# Side-chain swaps in an antibody Fv against formate dehydrogenase subunit delta

Target, from Sporichthya formate dehydrogenase subunit delta: MNTKPPPRPAVKQAMAIAAQYKDKPGDKAAMMVAAQIRMFWDPHMQKLLRDGIAAGEVDDPVILKAVDLI

Starting Fv, numbered sequentially along each chain: VH: QVQLVQSGAEVKETGESLNISCKVSGNSSDLTVVSWVRQMPGNGLEWMGRILIAFSLTNYRPSFQGHVTISADKSTSTAYLQWRSLKASDTAMYYCARPLGDDPFSPGGPLSGLIWGQGTMVTVSS VL: EIVMTQSPLTLPVTPGAPASISCRSSQSLVNSDGDSALDWYLQKPGQSPQLLIYLASKRASGVPDRFSGSGSGTDFTLKISRVEAEDVGVYYCMQSYNLYDFGQGTRLEIK

Predicted complex (target, then binder):
Amino acid sequence: MNTKPPPRPAVKQAMAIAAQYKDKPGDKAAMMVAAQIRMFWDPHMQKLLRDGIAAGEVDDPVILKAVDLI
Amino acid sequence: QVQLVQSGAEVKETGESLNISCKVSGNSSDLTVVSWVRQMPGNGLEWMGRILIAFSLTNYRPSFQGHVTISADKSTSTAYLQWRSLKASDTAMYYCARPLGDDPFSPGGPLSGLIWGQGTMVTVSS
Amino acid sequence: EIVMTQSPLTLPVTPGAPASISCRSSQSLVNSDGDSALDWYLQKPGQSPQLLIYLASKRASGVPDRFSGSGSGTDFTLKISRVEAEDVGVYYCMQSYNLYDFGQGTRLEIK
Repeated sequence: MNTKPPPRPAVKQAMAIAAQYKDKPGDKAAMMVAAQIRMFWDPHMQKLLRDGIAAGEVDDPVILKAVDLI
Repeated sequence: QVQLVQSGAEVKETGESLNISCKVSGNSSDLTVVSWVRQMPGNGLEWMGRILIAFSLTNYRPSFQGHVTISADKSTSTAYLQWRSLKASDTAMYYCARPLGDDPFSPGGPLSGLIWGQGTMVTVSS
Repeated sequence: EIVMTQSPLTLPVTPGAPASISCRSSQSLVNSDGDSALDWYLQKPGQSPQLLIYLASKRASGVPDRFSGSGSGTDFTLKISRVEAEDVGVYYCMQSYNLYDFGQGTRLEIK
């Protein structure tokens, strides 16, 4: 039985950004999510997002692709 | 070629409101960011905050949060710096500036390498 | 807030001589791309700041090659190989790693 850990605040914020682009193709959505994070998140918050992904908190392919673009 | 054109000099009294503008021309990107920078007479440069115009997303230096409002009009590619009630200590030159690259994946980096407007002098007398 | 410390604050230079300005940050400016997010600006008397160097070492378009930037992490240097009269003004470093912070400025003077 595999359960996803509850998302930390940085993951929740990334999910909120991704929701803004739900009508976009996945590659475009990932690029826009990455752009907002690179431009408007501090480096500590970006690290917390990467930590949440490493902990298995994220299965949204848009967020996973966006982090590769950061 | 990118240009930032600011509104003209202002002479105001304490307690008055003010809105100064910065129009960005020569852009084709939805990711244009404009910063505001204050230079008090005889002093250095102080970054106040910035806005991602298309989404009206702002970052403020904490010391300026609540003291000024940064806003934008996407349709005219214009950023604004607004005061509700001016103080004499608001007397300064105000610059707008934007990064060289407004593509977060360009070689200049997403937010590095500012190009500057001509400045707006604001004089506030009591 | 990242504290940016410049030295010297005033730099008198003989025309034609080299000049060197130091900028130190209170924390590393190395970004996720591996670049150091440090810019150099010149504000000539009565003018807006102009970009000289970005990402520590990249010269902006139109900037003479007598200007060079070096350093990484927390320690950065702007060098002018041969100072000319038009180089007079105040030089600022700025970090762009997390928001923006400027150094206090270095006033370059011809003596």

All structures and outcomes here are computed, and none rests on a binding measurement.

## Round 1

Heavy L31D replaces a CDR-H1 leucine resting against target A35. The variant is predicted to bind more weakly than the parent sequence (the best design so far) and is dropped. No reliable pose emerges, perhaps because a carboxylate suits this nonpolar patch poorly.

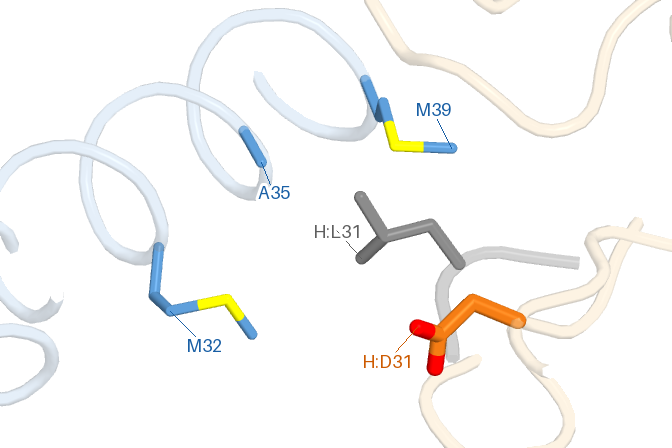
Heavy L31D overlaid on the parent pose near target M32, A35 and M39, with the old side chain gray, the new orange and target residues blue. These views use one predicted model apiece and draw its polar contacts as dashes; the text counts only contacts that most of the models share.

## Round 2

Heavy L31Y, heavy L111Y and light N98L alter residues that touch target A35, M39 and D42/P43, respectively. The prediction is a regression from the parent sequence, which stays. The complex cannot be placed with confidence, and no single swap can be blamed.

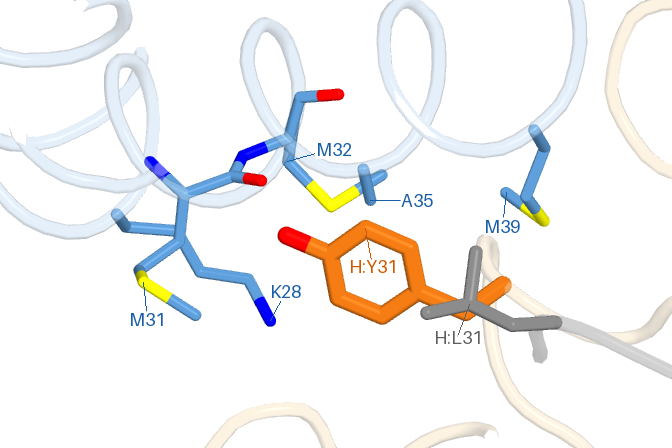
Heavy L31Y near target M31, M32 and A35.

## Round 3

Heavy L31Y now accompanies heavy P104I and S112T in CDR-H3. L31 touches target A35, P104 contacts A35 and M39 and bonds through its backbone to R38, and S112 has no lasting contact. With these swaps, the binder likely ranks far above the parent sequence and replaces it.

The pose shifts: heavy Y31 meets target M31, I104 lies against R38 and M39, and heavy F55 and L57 reach A35, while some heavy L52 and F105 contacts disappear. Larger side chains may fit the methionine-rich surface better, but the credit belongs to the combination.

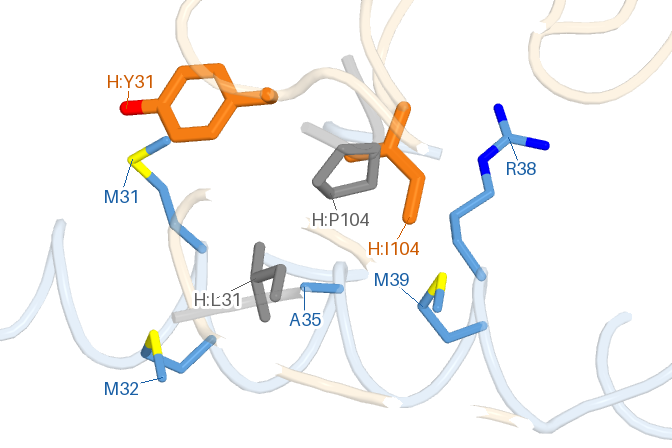
Heavy P104I and L31Y with target M31, M32, A35, R38 and M39.

## Round 4

Heavy L57I changes a CDR-H2 leucine spanning target A35, Q36, M39 and F40. Predicted affinity falls below that of the parent sequence, and the swap is set aside. Isoleucine keeps only M39 and F40, suggesting that branching nearer the backbone limits its reach in this setting.

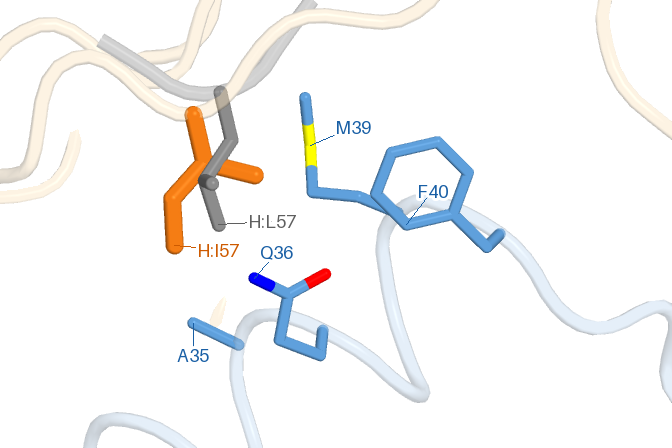
Heavy L57I with target A35, Q36, M39 and F40.

## Round 5

Heavy Y31F removes the hydroxyl from the ring against target M31. The mutant is expected to bind less avidly than the parent sequence, so tyrosine stays. Phenylalanine still touches M31; elsewhere, heavy N59 loses F40 and light N98 gains P43. The contacts reveal no clear role for the hydroxyl.

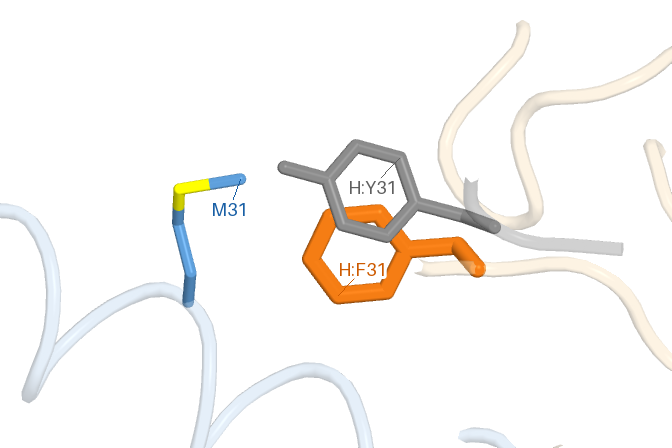
Heavy Y31F beside target M31.

## Round 6

Heavy G109T adds a side chain at a CDR-H3 position without steady target contact. The variant is predicted to bind more strongly and becomes the parent sequence. The T109 backbone hydrogen-bonds to target R38, and heavy G108 gains a main-chain bond with target I70. Threonine may restrict the flexible loop to a shape that presents its backbone well.

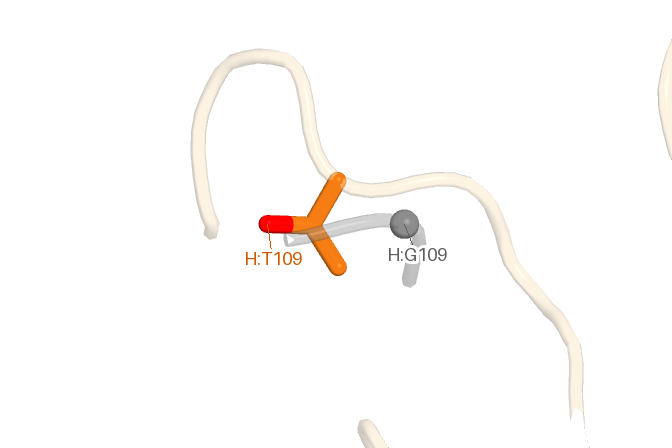
Close-up of heavy G109T, with no target residue near enough to draw.

## Round 7

Heavy F105T, P107I and T109V rework CDR-H3. F105 covers target M31, A34, A35 and L69, P107 touches L69, and T109 bonds to R38. The computed result is a step down from the parent sequence, which is retained.

The T105 and I107 backbones bond to R38, and I107 lies against A35, R38 and M39, but V109 only grazes R38. These new contacts apparently fail to repay losses that include the phenyl ring's broad coverage.

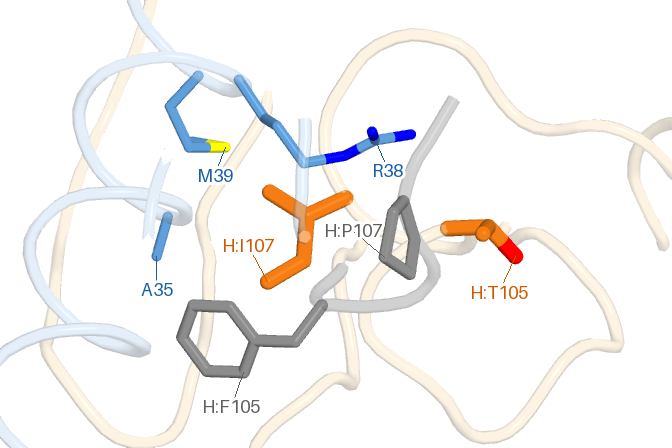
Heavy P107I and F105T near target A35, R38 and M39, with the old binder overlaid on the new pose.

## Round 8

Heavy L52P replaces a CDR-H2 leucine in contact with target M39. With proline, the binder likely ranks far below the parent sequence, and the swap is discarded. P52 still touches M39, but heavy L57 loses it and the heavy G108 bond to I70 disappears. Proline's constrained backbone may distort the loop and unsettle the wider interface.

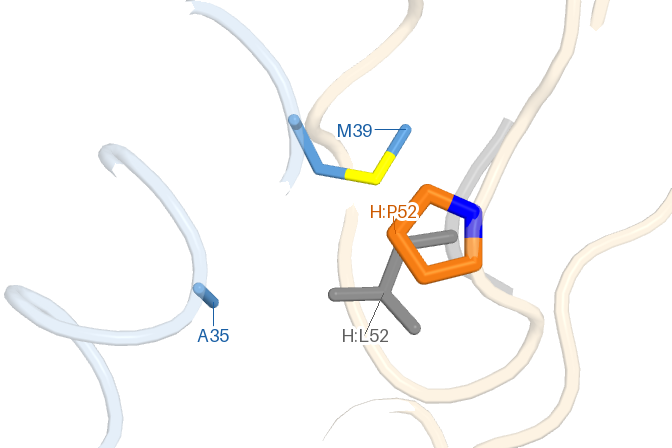
Heavy L52P with target A35 and M39.

## Round 9

Heavy N59D, I104L and P107F come together. N59 contacts target M39 and F40 and bonds to the M39 backbone, I104 engages R38 and M39, and P107 touches L69. Modelled affinity drops sharply, leaving the parent sequence in place. No dependable pose forms. Aspartate lacks asparagine's hydrogen-bond donor, one possible cause among the combined changes.

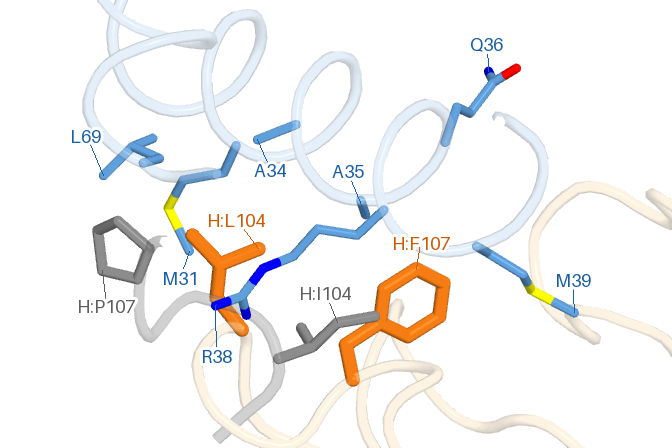
Heavy I104L and P107F with target A35, R38, M39 and L69.

## Round 10

Heavy I51M, N59F and F105Y alter, respectively, a marginal contact with target M39, the amide beside M39 and F40, and the ring over M31, A34, A35 and L69. The mutant is expected to bind far less avidly than the parent sequence and is dropped.

Heavy M51 remains marginal, F59 keeps only F40, and Y105 bonds to the target M31 backbone but loses L69. Heavy L57 also loses M39 and F40, and the heavy G108 bond to I70 goes. The new hydrogen bond seems a poor exchange for these losses.

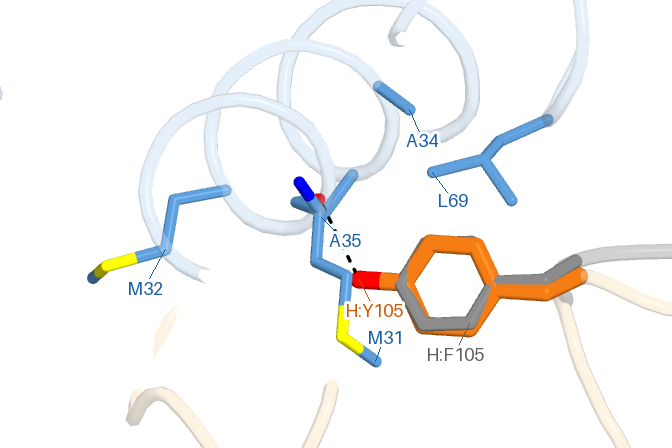
Heavy F105Y with target M31, A34, A35 and L69.

## Round 11

Heavy F105L joins light Y97G and L99F in CDR-L3. F105 covers target M31, A34, A35 and L69, Y97 rests on P43, and L99 brushes M39. The variant is predicted to bind more weakly, so the parent sequence stands.

Light F99 reaches target F40, but heavy L105 misses L69, light G97 scarcely meets P43, and heavy N59 loses M39. Removing both original rings plausibly costs more packing than the new one supplies.

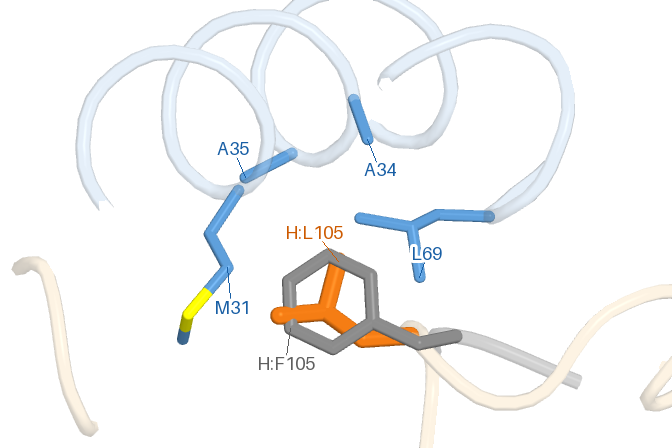
Heavy F105L with target M31, A34, A35 and L69.

## Round 12

Heavy S106L enlarges a CDR-H3 serine that only skims target R38 and L69. The prediction is a large regression from the parent sequence, and serine stays. No credible pose is found, and the serine's faint contacts do not explain why.

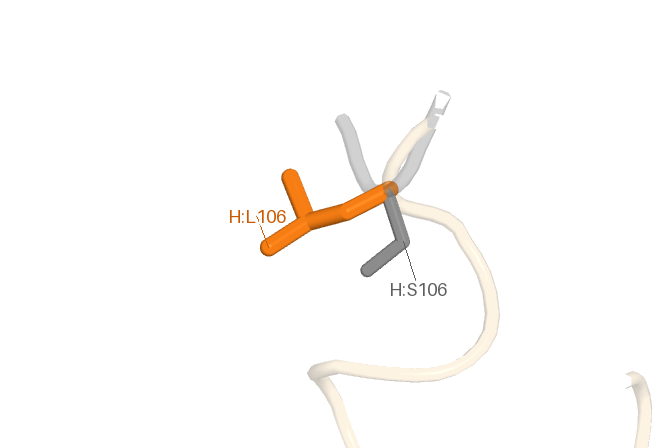
Heavy S106L overlaid on the parent pose, with no target residue near enough to draw.

## Round 13

Heavy S106K replaces the same serine at the fringe of target R38 and L69. With lysine, the binder likely ranks alongside the parent sequence, which is kept. The K106 backbone bonds to R38. Since lysine is tolerated and leucine is not, this position may need polarity more than small size.

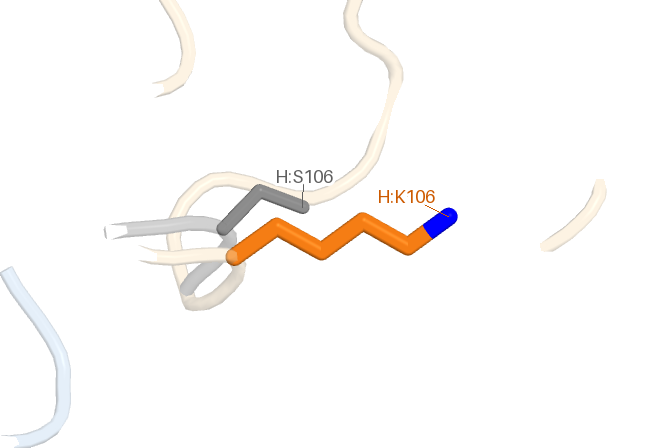
Close-up of heavy S106K, with no target residue near enough to draw.

## Round 14

Heavy D30G, heavy L57I and light L99G are combined. D30 has no stable contact, L57 spans target A35, Q36, M39 and F40, and L99 brushes M39. Predicted affinity improves, and this variant becomes the parent sequence.

Neither glycine holds a target contact. Heavy I57 touches Q36, M39 and F40, light Y97 gains D42, and heavy N59 loses its bond to M39. Because L57I fares worse alone in round 4, the gain may depend on the glycines easing loop geometry, though their effects are not isolated.

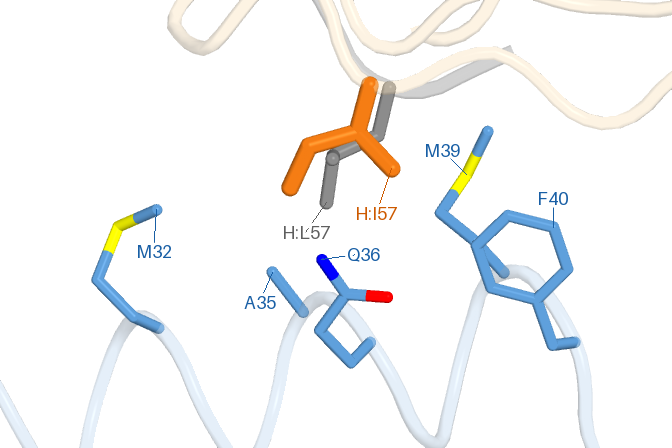
Heavy L57I with target A35, Q36, M39 and F40.

## Round 15

Heavy N59F and F105L accompany light Y97R. N59 touches target F40, F105 covers M31, A34, A35 and L69, and Y97 lies against D42 and P43 while bonding to the H44 backbone. The mutant is expected to bind far less avidly than the parent sequence and is discarded. No trustworthy pose remains, possibly because separate anchoring points change at once.

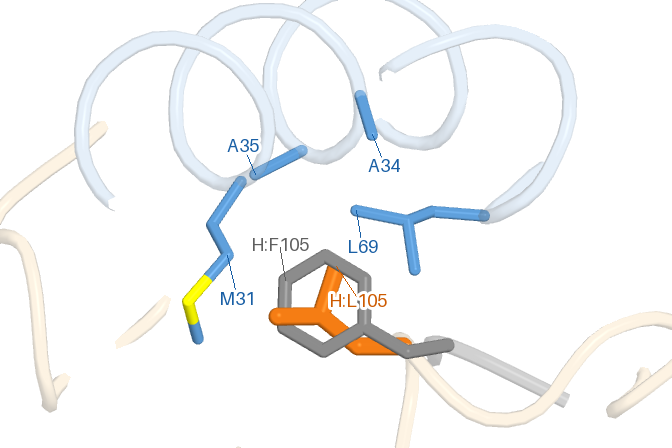
Heavy F105L beside target M31, A34, A35 and L69.

## What the predictions favor

The best design, from round 14, carries heavy D30G, L31Y, L57I, P104I, G109T and S112T with light L99G. It is predicted to bind far better than the starting Fv, with a moderately confident interface.

Final sequence: VH: QVQLVQSGAEVKETGESLNISCKVSGNSSGYTVVSWVRQMPGNGLEWMGRILIAFSITNYRPSFQGHVTISADKSTSTAYLQWRSLKASDTAMYYCARPLGDDIFSPGTPLTGLIWGQGTMVTVSS VL: EIVMTQSPLTLPVTPGAPASISCRSSQSLVNSDGDSALDWYLQKPGQSPQLLIYLASKRASGVPDRFSGSGSGTDFTLKISRVEAEDVGVYYCMQSYNGYDFGQGTRLEIK

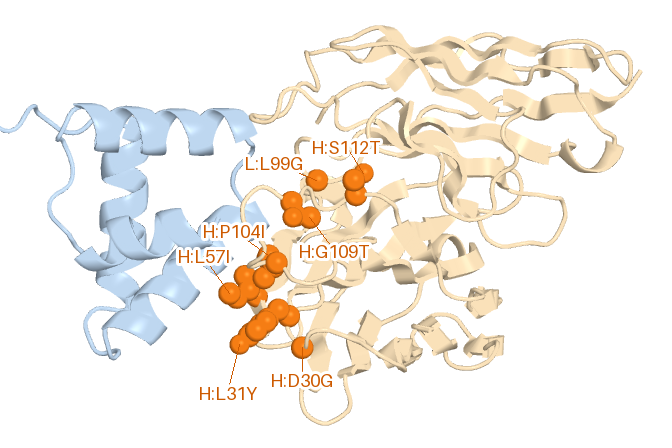
The final complex, with the target pale blue, the binder pale orange and side chains that differ from the start as orange spheres.

The predictions favor nonpolar coverage of the target's helical face. Heavy V33, L52, I57 and I104 gather around target M39, whose backbone bonds to heavy R50. Aromatic heavy Y31, F55 and F105 cover the stretch from target M31 to A35, with F105 also reaching L69. Target R38 and I70 are met by CDR-H3 backbone hydrogen bonds, apparently helped by threonine at heavy 109. Light Y97 and N98 cover the edge at target D42 to H44.

The modelled outcomes argue against aspartate or phenylalanine at heavy 31, proline at heavy 52, leucine at heavy 106, and heavy L57I on its own. Heavy N59, heavy F105 and light Y97 also look worth keeping: every variant replacing them ranks lower, although always with other swaps present.